Mutating an antibody against an Actinomadura DUF3846 protein

The target was a DUF3846 domain-containing protein from Actinomadura, possibly a single domain of it: MMDRKALVLTHTGQLSQLQLPDQGPGDVVGRAIREAIECAYFEVVRLTDAWDMWLDEEGLFSKPLNLYATALGYQYGRIYHPLRGAVLFATADAHGDTLGLTPDQAAALRAQLTGLEIFPPVSVAS

The starting antibody Fv, numbered sequentially along each chain, was: VH: EVQLVQSGAEVKKPGESLKISCKGSGYRFTSRGIHWVRQAPGQRLEWMGSINTYDGEPAYNQKFKDRFVFSLDTSVSTAYLQISSLKAEDTAVYYCARSELLAFDYWGQGTTVTVSS VL: DIQMTQSPSSVSASVGDRVTITCSASQGIESALNWYQQKPGKAPKLLIYHADYLQSGVPSRFSGSGSGTDFTLTISSLQPEDFATYYCQYLRRTSGTFGGGTKLEIK

In silico complex, binder last:
Amino acid sequence: MMDRKALVLTHTGQLSQLQLPDQGPGDVVGRAIREAIECAYFEVVRLTDAWDMWLDEEGLFSKPLNLYATALGYQYGRIYHPLRGAVLFATADAHGDTLGLTPDQAAALRAQLTGLEIFPPVSVAS
Amino acid sequence: EVQLVQSGAEVKKPGESLKISCKGSGYRFTSRGIHWVRQAPGQRLEWMGSINTYDGEPAYNQKFKDRFVFSLDTSVSTAYLQISSLKAEDTAVYYCARSELLAFDYWGQGTTVTVSS
Amino acid sequence: DIQMTQSPSSVSASVGDRVTITCSASQGIESALNWYQQKPGKAPKLLIYHADYLQSGVPSRFSGSGSGTDFTLTISSLQPEDFATYYCQYLRRTSGTFGGGTKLEIK
């Protein structure tokens, strides 16, 4: 049974854990993601084979800069413009279905984020 | 390589219906929205609406909320545009396009629809 | 609904010329404005997104500017392959409008 955990990174640099719901009717996973990053419509940036980064499709028009997500996206060469609002990290299977991060994937992502040379640094919430 | 490949040209009579397909490849299909754009001969581009490829929820331009239906089959990475009760003024090229942060970074080749008696 | 007014409707110019095309929104749209190039019989191609970001693979002679209601696309030194129709676009997930287009022709 795969762990159903995602990481959420706010524009203020707070990194927290979220339990994704099991797949179910009415797109419960998509609703949980939209609620976690506070958006009506989302988009996904594939940072690596291990990490998908979910973001507000409309965030550029209304949300504060997320310097941490922007720096990470630039670091992996996936974006060339600012990202805004909170982002959510998860992974996917070979069919593209959303999965929670494994412990190794989550640990590697936390290390990347806390290692960014941005002040104040990313803080891991309890 | 990202590609959107549309179904072939259609010649129809008024009152018939048709369904245009748009198959995406080279990216995770459910990661980006699909939009539909119409261009009548010699006319400007017209935005028809969008479909959220993750949950299948459509949004229509008010002009196109009747007779036009967007749908998906995510198992084959394909979006569909269905037009019912065809009229002569539906004669146009229909494009699908992928949205990245609300810009159309990749377009299908277009499907020419001709409606005549 | 937001209306997009694009001008001029056509421009006649020579290779090497500087060309400016304008687009005006009927109300403020912040930076939600894209520019596309379309050649006859082909799908449009994205040039500029969110008013002033250059799309990957587009030559640097293309640039965009503006915010709010007034936007411009500039081609600093026309090349033979730039003769096409250009469209501006306002877009949100639930609403969108293209400008009327600007046909750029060889003089």

Every structure and every effect on binding described here came from computation rather than experiment.

The first step was light-chain Glu30Lys, in CDR-L1, where the glutamate only grazed the target's Phe61. Applied to the starting design, it was predicted to favor binding strongly, and the variant became the running best. The lysine packed against Phe61 and hydrogen-bonded to its backbone. Nearby, light-chain Tyr90 also met Phe61, and light-chain Arg92 formed a salt bridge with the target's Glu58. Lysine probably suited the site because its long stem can lie against an aromatic ring while its amine donates a hydrogen bond, which a glutamate carboxylate cannot do.

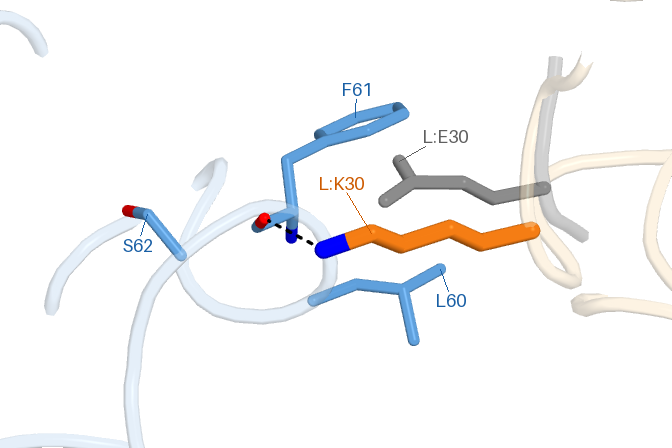
Light-chain Glu30Lys beside the target's Leu60, Phe61 and Ser62, with the old side chain gray, the new one orange and the target's residues blue. Dashes in these pictures mark polar contacts in a single prediction; the text counts only contacts that most of the models share.

The next step, light-chain Ser31Val, changed the neighboring residue, a serine in faint contact with the target's Leu60. With this mutation, the binder ended up binding far worse in the prediction, and serine stayed. The valine made no lasting contact, and the antibody sat on the target in a different pose. A branched, nonpolar side chain may have disturbed the loop, but the loss of so faint a contact did not explain the size of the effect.

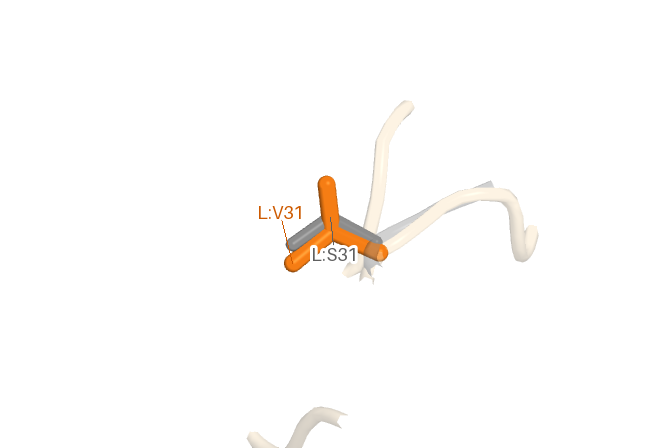
Light-chain Ser31Val, with the old binder laid onto the new pose and no target residue near enough to draw.

Heavy-chain Asn52Glu and light-chain Arg93Tyr were then made together. Asn52, in CDR-H2, brushed the target's Tyr41. Arg93, in CDR-L3, packed against the same tyrosine, formed a salt bridge with the target's Glu57 and hydrogen-bonded through its backbone to Glu58. The pair was predicted to impair binding severely, and neither mutation was kept. No reliable pose emerged, so the new contacts were unknown. Removing a positive charge and adding a negative one may have been costly opposite an acidic loop, though neither change could be blamed separately.

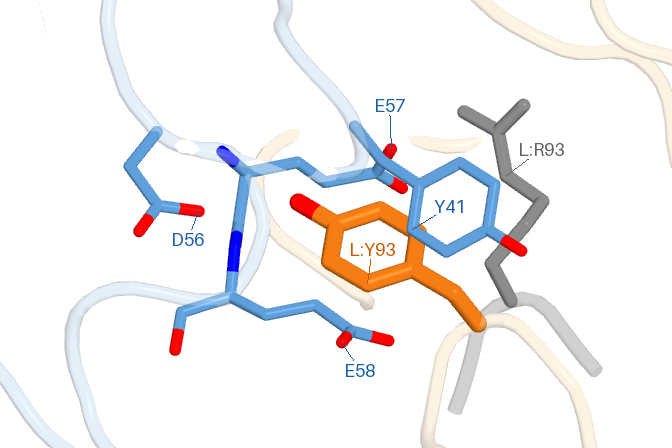
Light-chain Arg93Tyr, laid onto the earlier design's pose, with the target's Tyr41, Asp56, Glu57 and Glu58.

Heavy-chain Ser31Asn altered a CDR-H1 residue that lay against Val44, in a strand of the target, and shared a backbone-to-backbone hydrogen bond with it. Applied to the running best, the mutation favored binding in the model and was carried forward. Asparagine kept both contacts. Elsewhere, heavy-chain Arg28 came to rest against the target's Arg46, while heavy-chain Tyr54 gained a hydrogen bond to the target's Thr98 and drew away from its Gly30. A subtle adjustment of the loops may have helped, since the contacts at position 31 itself gave no explanation.

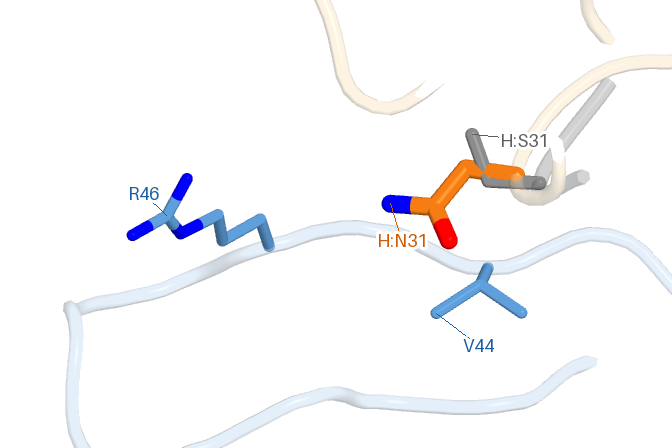
Heavy-chain Ser31Asn with the target's Val44 and Arg46.

The following step combined heavy-chain Gly33Ser and Leu101Ser. Gly33, in CDR-H1, had no consistent contact. Leu101, in CDR-H3, packed against the target's Glu43, Glu57 and His81, and its backbone hydrogen-bonded to Glu43. As for this pair, the binder was computed to bind better, and both serines joined the running best. Ser33 just reached Glu57, while Ser101 kept the backbone bond and added hydrogen bonds to Glu43 and His81. Light-chain His50 gained a hydrogen bond to the backbone of the target's Leu60, and heavy-chain Arg32 lost its salt bridge to Glu43. A hydroxyl plausibly suited these polar neighbors better than a leucine did, but neither serine was tested alone.

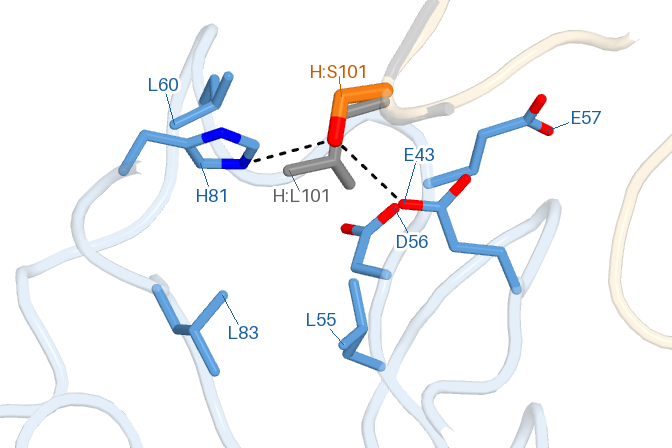
Heavy-chain Leu101Ser among target residues including Glu43, Glu57 and His81.

Heavy-chain Asn31Ser next restored the original residue at the position that packed on the target's Val44 and bonded to its backbone. The reversal was expected to impair binding, so asparagine remained. Serine made the same contacts, which again left the difference unexplained. The preference for asparagine had nevertheless held both before and after the changes at heavy-chain positions 33 and 101.

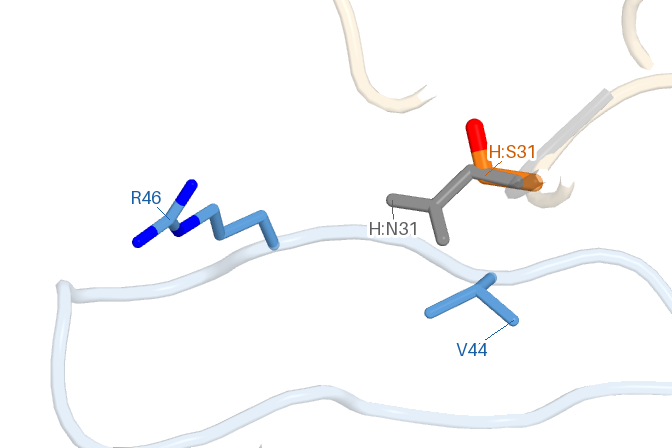
Heavy-chain Asn31Ser with the target's Val44 and Arg46.

Heavy-chain Leu102Asp replaced a CDR-H3 leucine that rested against the target's Glu57, Glu58 and Phe61. Applied to the running best, it was predicted to disfavor binding heavily and was dropped. The model could not place the variant with confidence. Aspartate would have brought a negative charge close to the two glutamates and removed a nonpolar partner for Phe61, and either could have contributed. Although polar surroundings can invite a polar residue, the sign of their charge matters too.

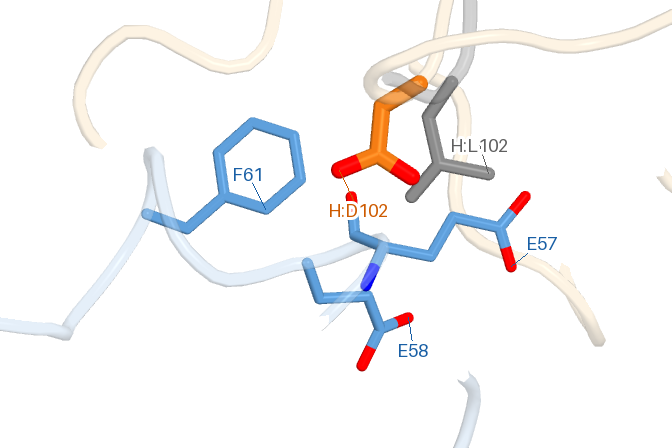
Heavy-chain Leu102Asp, laid onto the earlier design's pose, with the target's Glu57, Glu58 and Phe61.

Light-chain Ser31Lys revisited the CDR-L1 serine, which by then lightly touched the target's Phe61. With lysine there, the binder ended up with about the same predicted binding, and the running best was unchanged. The lysine also only skimmed Phe61, and light-chain His50 lost its hydrogen bond to the target's Leu60. Since the site tolerated a long, flexible, polar side chain, valine's earlier effect probably came from its branching or nonpolar character rather than from size.

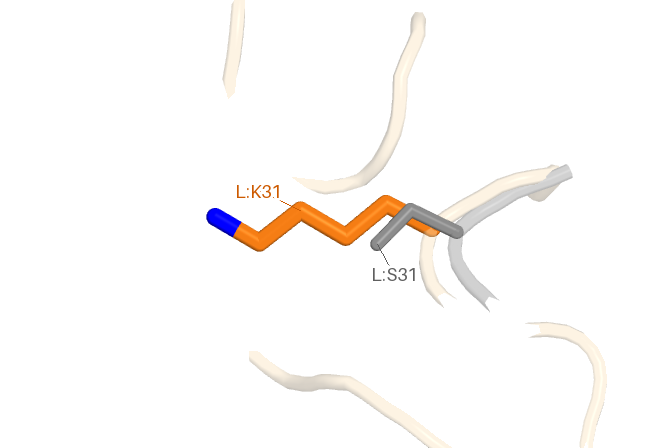
Light-chain Ser31Lys, with no target residue near enough to draw.

Heavy-chain Asn31Met put a longer, nonpolar side chain in place of the asparagine lying on the target's Val44. The calculation suggested that it impaired binding, and it was not kept. Methionine preserved the backbone hydrogen bond and spread across the target's Val44, Val45 and Arg46, while heavy-chain Arg28 stopped packing against Arg46. Touching more of the target was therefore no guarantee of a gain. With both serine and methionine trailing asparagine, the position seemed to prefer a polar side chain of medium size.

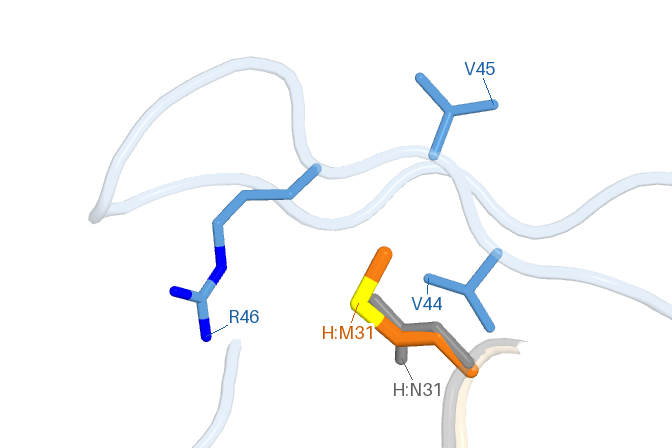
Heavy-chain Asn31Met with the target's Val44, Val45 and Arg46.

Light-chain Arg92Ile changed a CDR-L3 arginine that formed a salt bridge with the target's Glu58 and packed against its Phe61. Applied to the running best, the mutation disfavored binding in the model, so arginine was retained. Isoleucine still packed against Phe61 but could offer no charge to Glu58, and light-chain Tyr53 shifted its packing from the target's Leu60 to Pro82. The missing salt bridge was the likeliest cause.

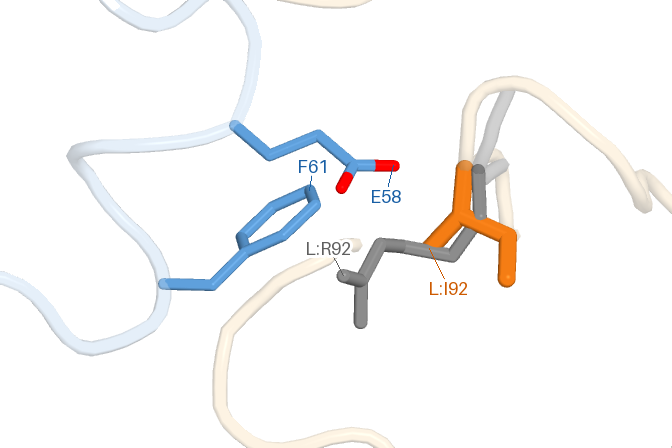
Light-chain Arg92Ile with the target's Glu58 and Phe61.

Light-chain Tyr49Asp and Tyr53Phe came as one step. Tyr49, a framework residue, both packed against and hydrogen-bonded to the target's His81, while Tyr53, in CDR-L2, lay on the target's Leu60 and His81. As for these two mutations, the binder was predicted to bind worse, and both tyrosines stayed. Asp49 made only glancing contact with the target's Tyr80 and His81, and Phe53 packed against those same residues. Light-chain His50 left the target's Leu60 and Phe61 for His81. The short aspartate probably could not replace a tyrosine's ring and reach, although the paired change left each mutation's share uncertain.

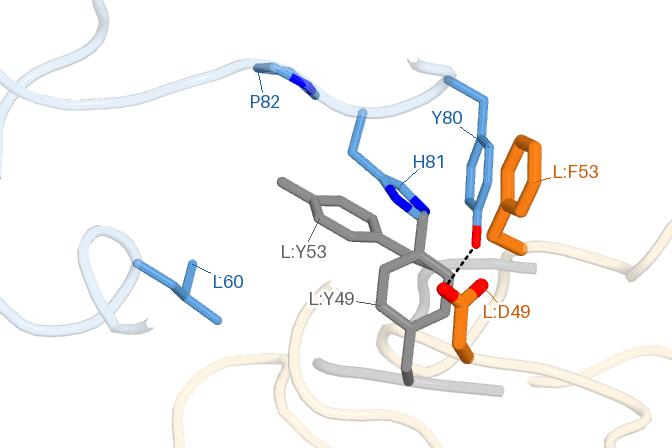
Light-chain Tyr49Asp and Tyr53Phe with the target's Leu60, Tyr80, His81 and Pro82.

Heavy-chain Arg32Leu replaced a CDR-H1 arginine that hydrogen-bonded to the backbone of the target's Val44 and no longer paired with its Glu43. The mutation was computed to improve binding and entered the running best. Leucine packed against Glu43, and light-chain Lys30 and Tyr90 regained packing on the target's Phe61. In exchange, heavy-chain Ser101 lost its side-chain hydrogen bond to Glu43, and light-chain His50 lost its bond to the target's Leu60 and its packing on Phe61. An arginine without a salt bridge may have been costly to hold at the interface, whereas leucine could simply lie along the glutamate's carbon stem.

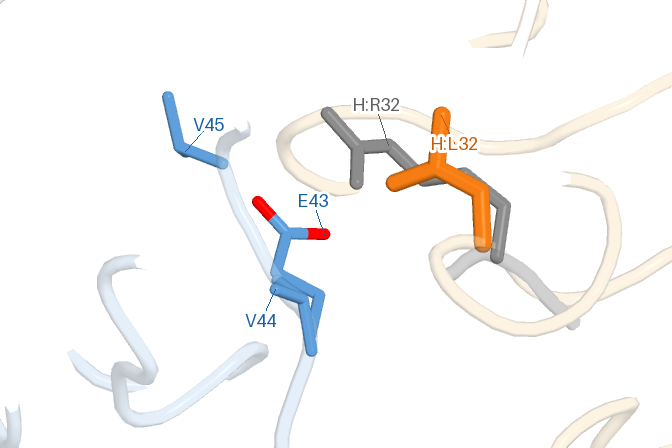
Heavy-chain Arg32Leu with the target's Glu43, Val44 and Val45.

Heavy-chain Arg28Gly removed a CDR-H1 side chain that formed a salt bridge with the target's Asp52 and lay against its similarly charged Arg46. Applied to the running best, it was neutral for predicted binding and was not adopted. Glycine had no lasting contact, and the salt bridge between heavy-chain Asp55 and the target's Arg34 also disappeared. Attraction to Asp52 and repulsion from Arg46 may have roughly cancelled, leaving the arginine with little net value.

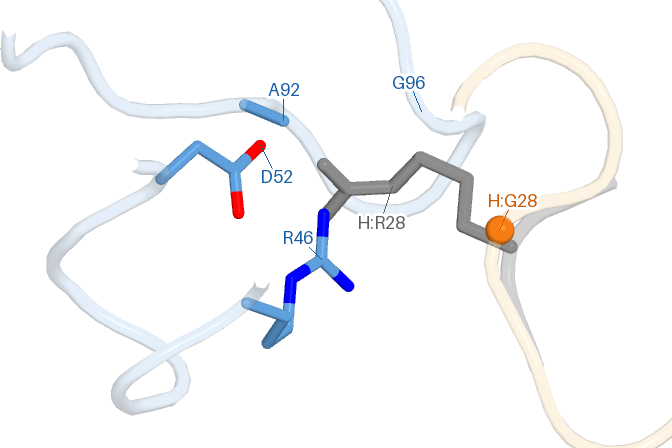
Heavy-chain Arg28Gly with the target's Arg46, Asp52, Ala92 and Gly96.

Light-chain Arg92Ser placed a small polar residue where the arginine packed against the target's Glu58 and Phe61 and paired with the glutamate's charge. The binder ended up binding worse in the model, and arginine stayed. Serine scarcely reached Glu58, and both this position and light-chain Tyr90 lost contact with Phe61. Isoleucine and serine had each given up the salt bridge, which supported the inference that positive charge mattered here.

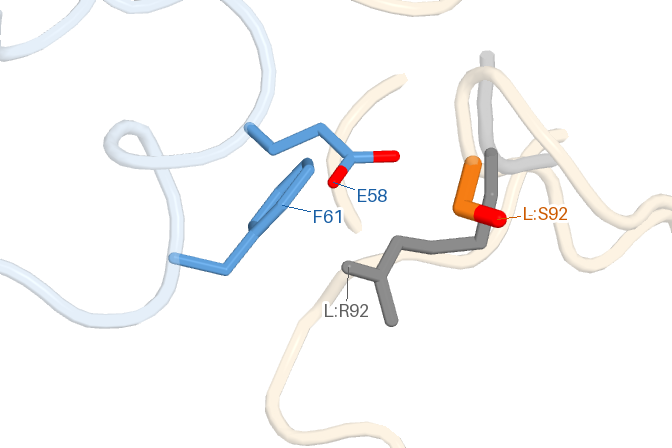
Light-chain Arg92Ser with the target's Glu58 and Phe61.

Light-chain Tyr90Met exchanged a CDR-L3 tyrosine that packed against the target's Phe61. It was predicted to make essentially no difference to binding, and the running best kept its tyrosine. Methionine made no persistent contact with the target. The tyrosine's contact had come and gone in earlier steps, and with several other side chains surrounding Phe61, it was probably dispensable.

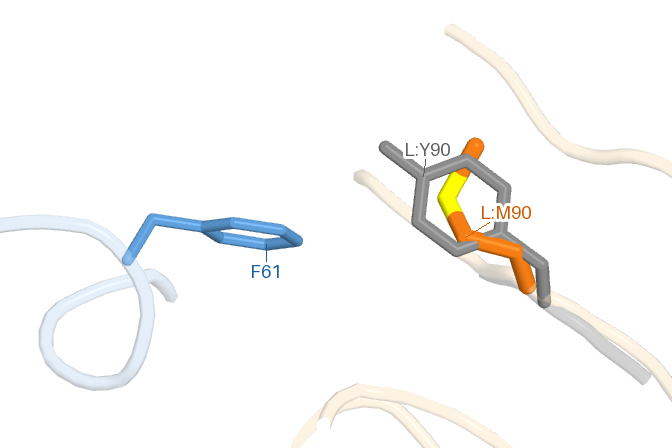
Light-chain Tyr90Met with the target's Phe61.

The best design overall carried light-chain Glu30Lys together with heavy-chain Ser31Asn, Arg32Leu, Gly33Ser and Leu101Ser. It had a confidently modelled interface and was predicted to bind far better than the starting antibody.

Its sequence was: VH: EVQLVQSGAEVKKPGESLKISCKGSGYRFTNLSIHWVRQAPGQRLEWMGSINTYDGEPAYNQKFKDRFVFSLDTSVSTAYLQISSLKAEDTAVYYCARSESLAFDYWGQGTTVTVSS VL: DIQMTQSPSSVSASVGDRVTITCSASQGIKSALNWYQQKPGKAPKLLIYHADYLQSGVPSRFSGSGSGTDFTLTISSLQPEDFATYYCQYLRRTSGTFGGGTKLEIK

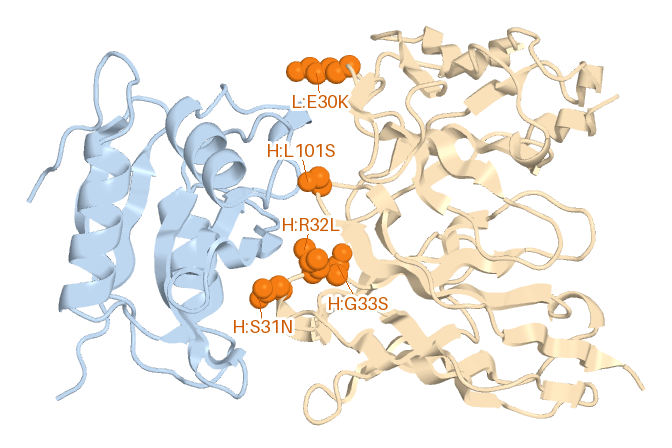
The whole final complex, with the target pale blue, the binder pale orange and the side chains that differ from the start shown as orange spheres.

Taken together, the predictions favored a binder that surrounded the target's Phe61 and respected the negative charge of its Glu57 and Glu58. That meant leucine at heavy-chain 102 and long, positive side chains at light-chain 30 and 92, with arginine at light-chain 93 supported less directly. Along the target's Glu43 and Val44, they favored asparagine at heavy-chain 31 and, once serines occupied heavy-chain 33 and 101, leucine at 32. Around the target's His81, they favored hydrogen bonding from heavy-chain Ser101 and the tyrosines at light-chain 49 and 53, although these positions were changed only in paired steps.

The predictions counseled against acidic residues near the target's Glu57, Glu58 and Phe61, valine at light-chain 31, methionine at heavy-chain 31 and loss of the charge at light-chain 92. Heavy-chain Arg28 and light-chain Tyr90, despite their contacts, could each be replaced with little change in computed binding.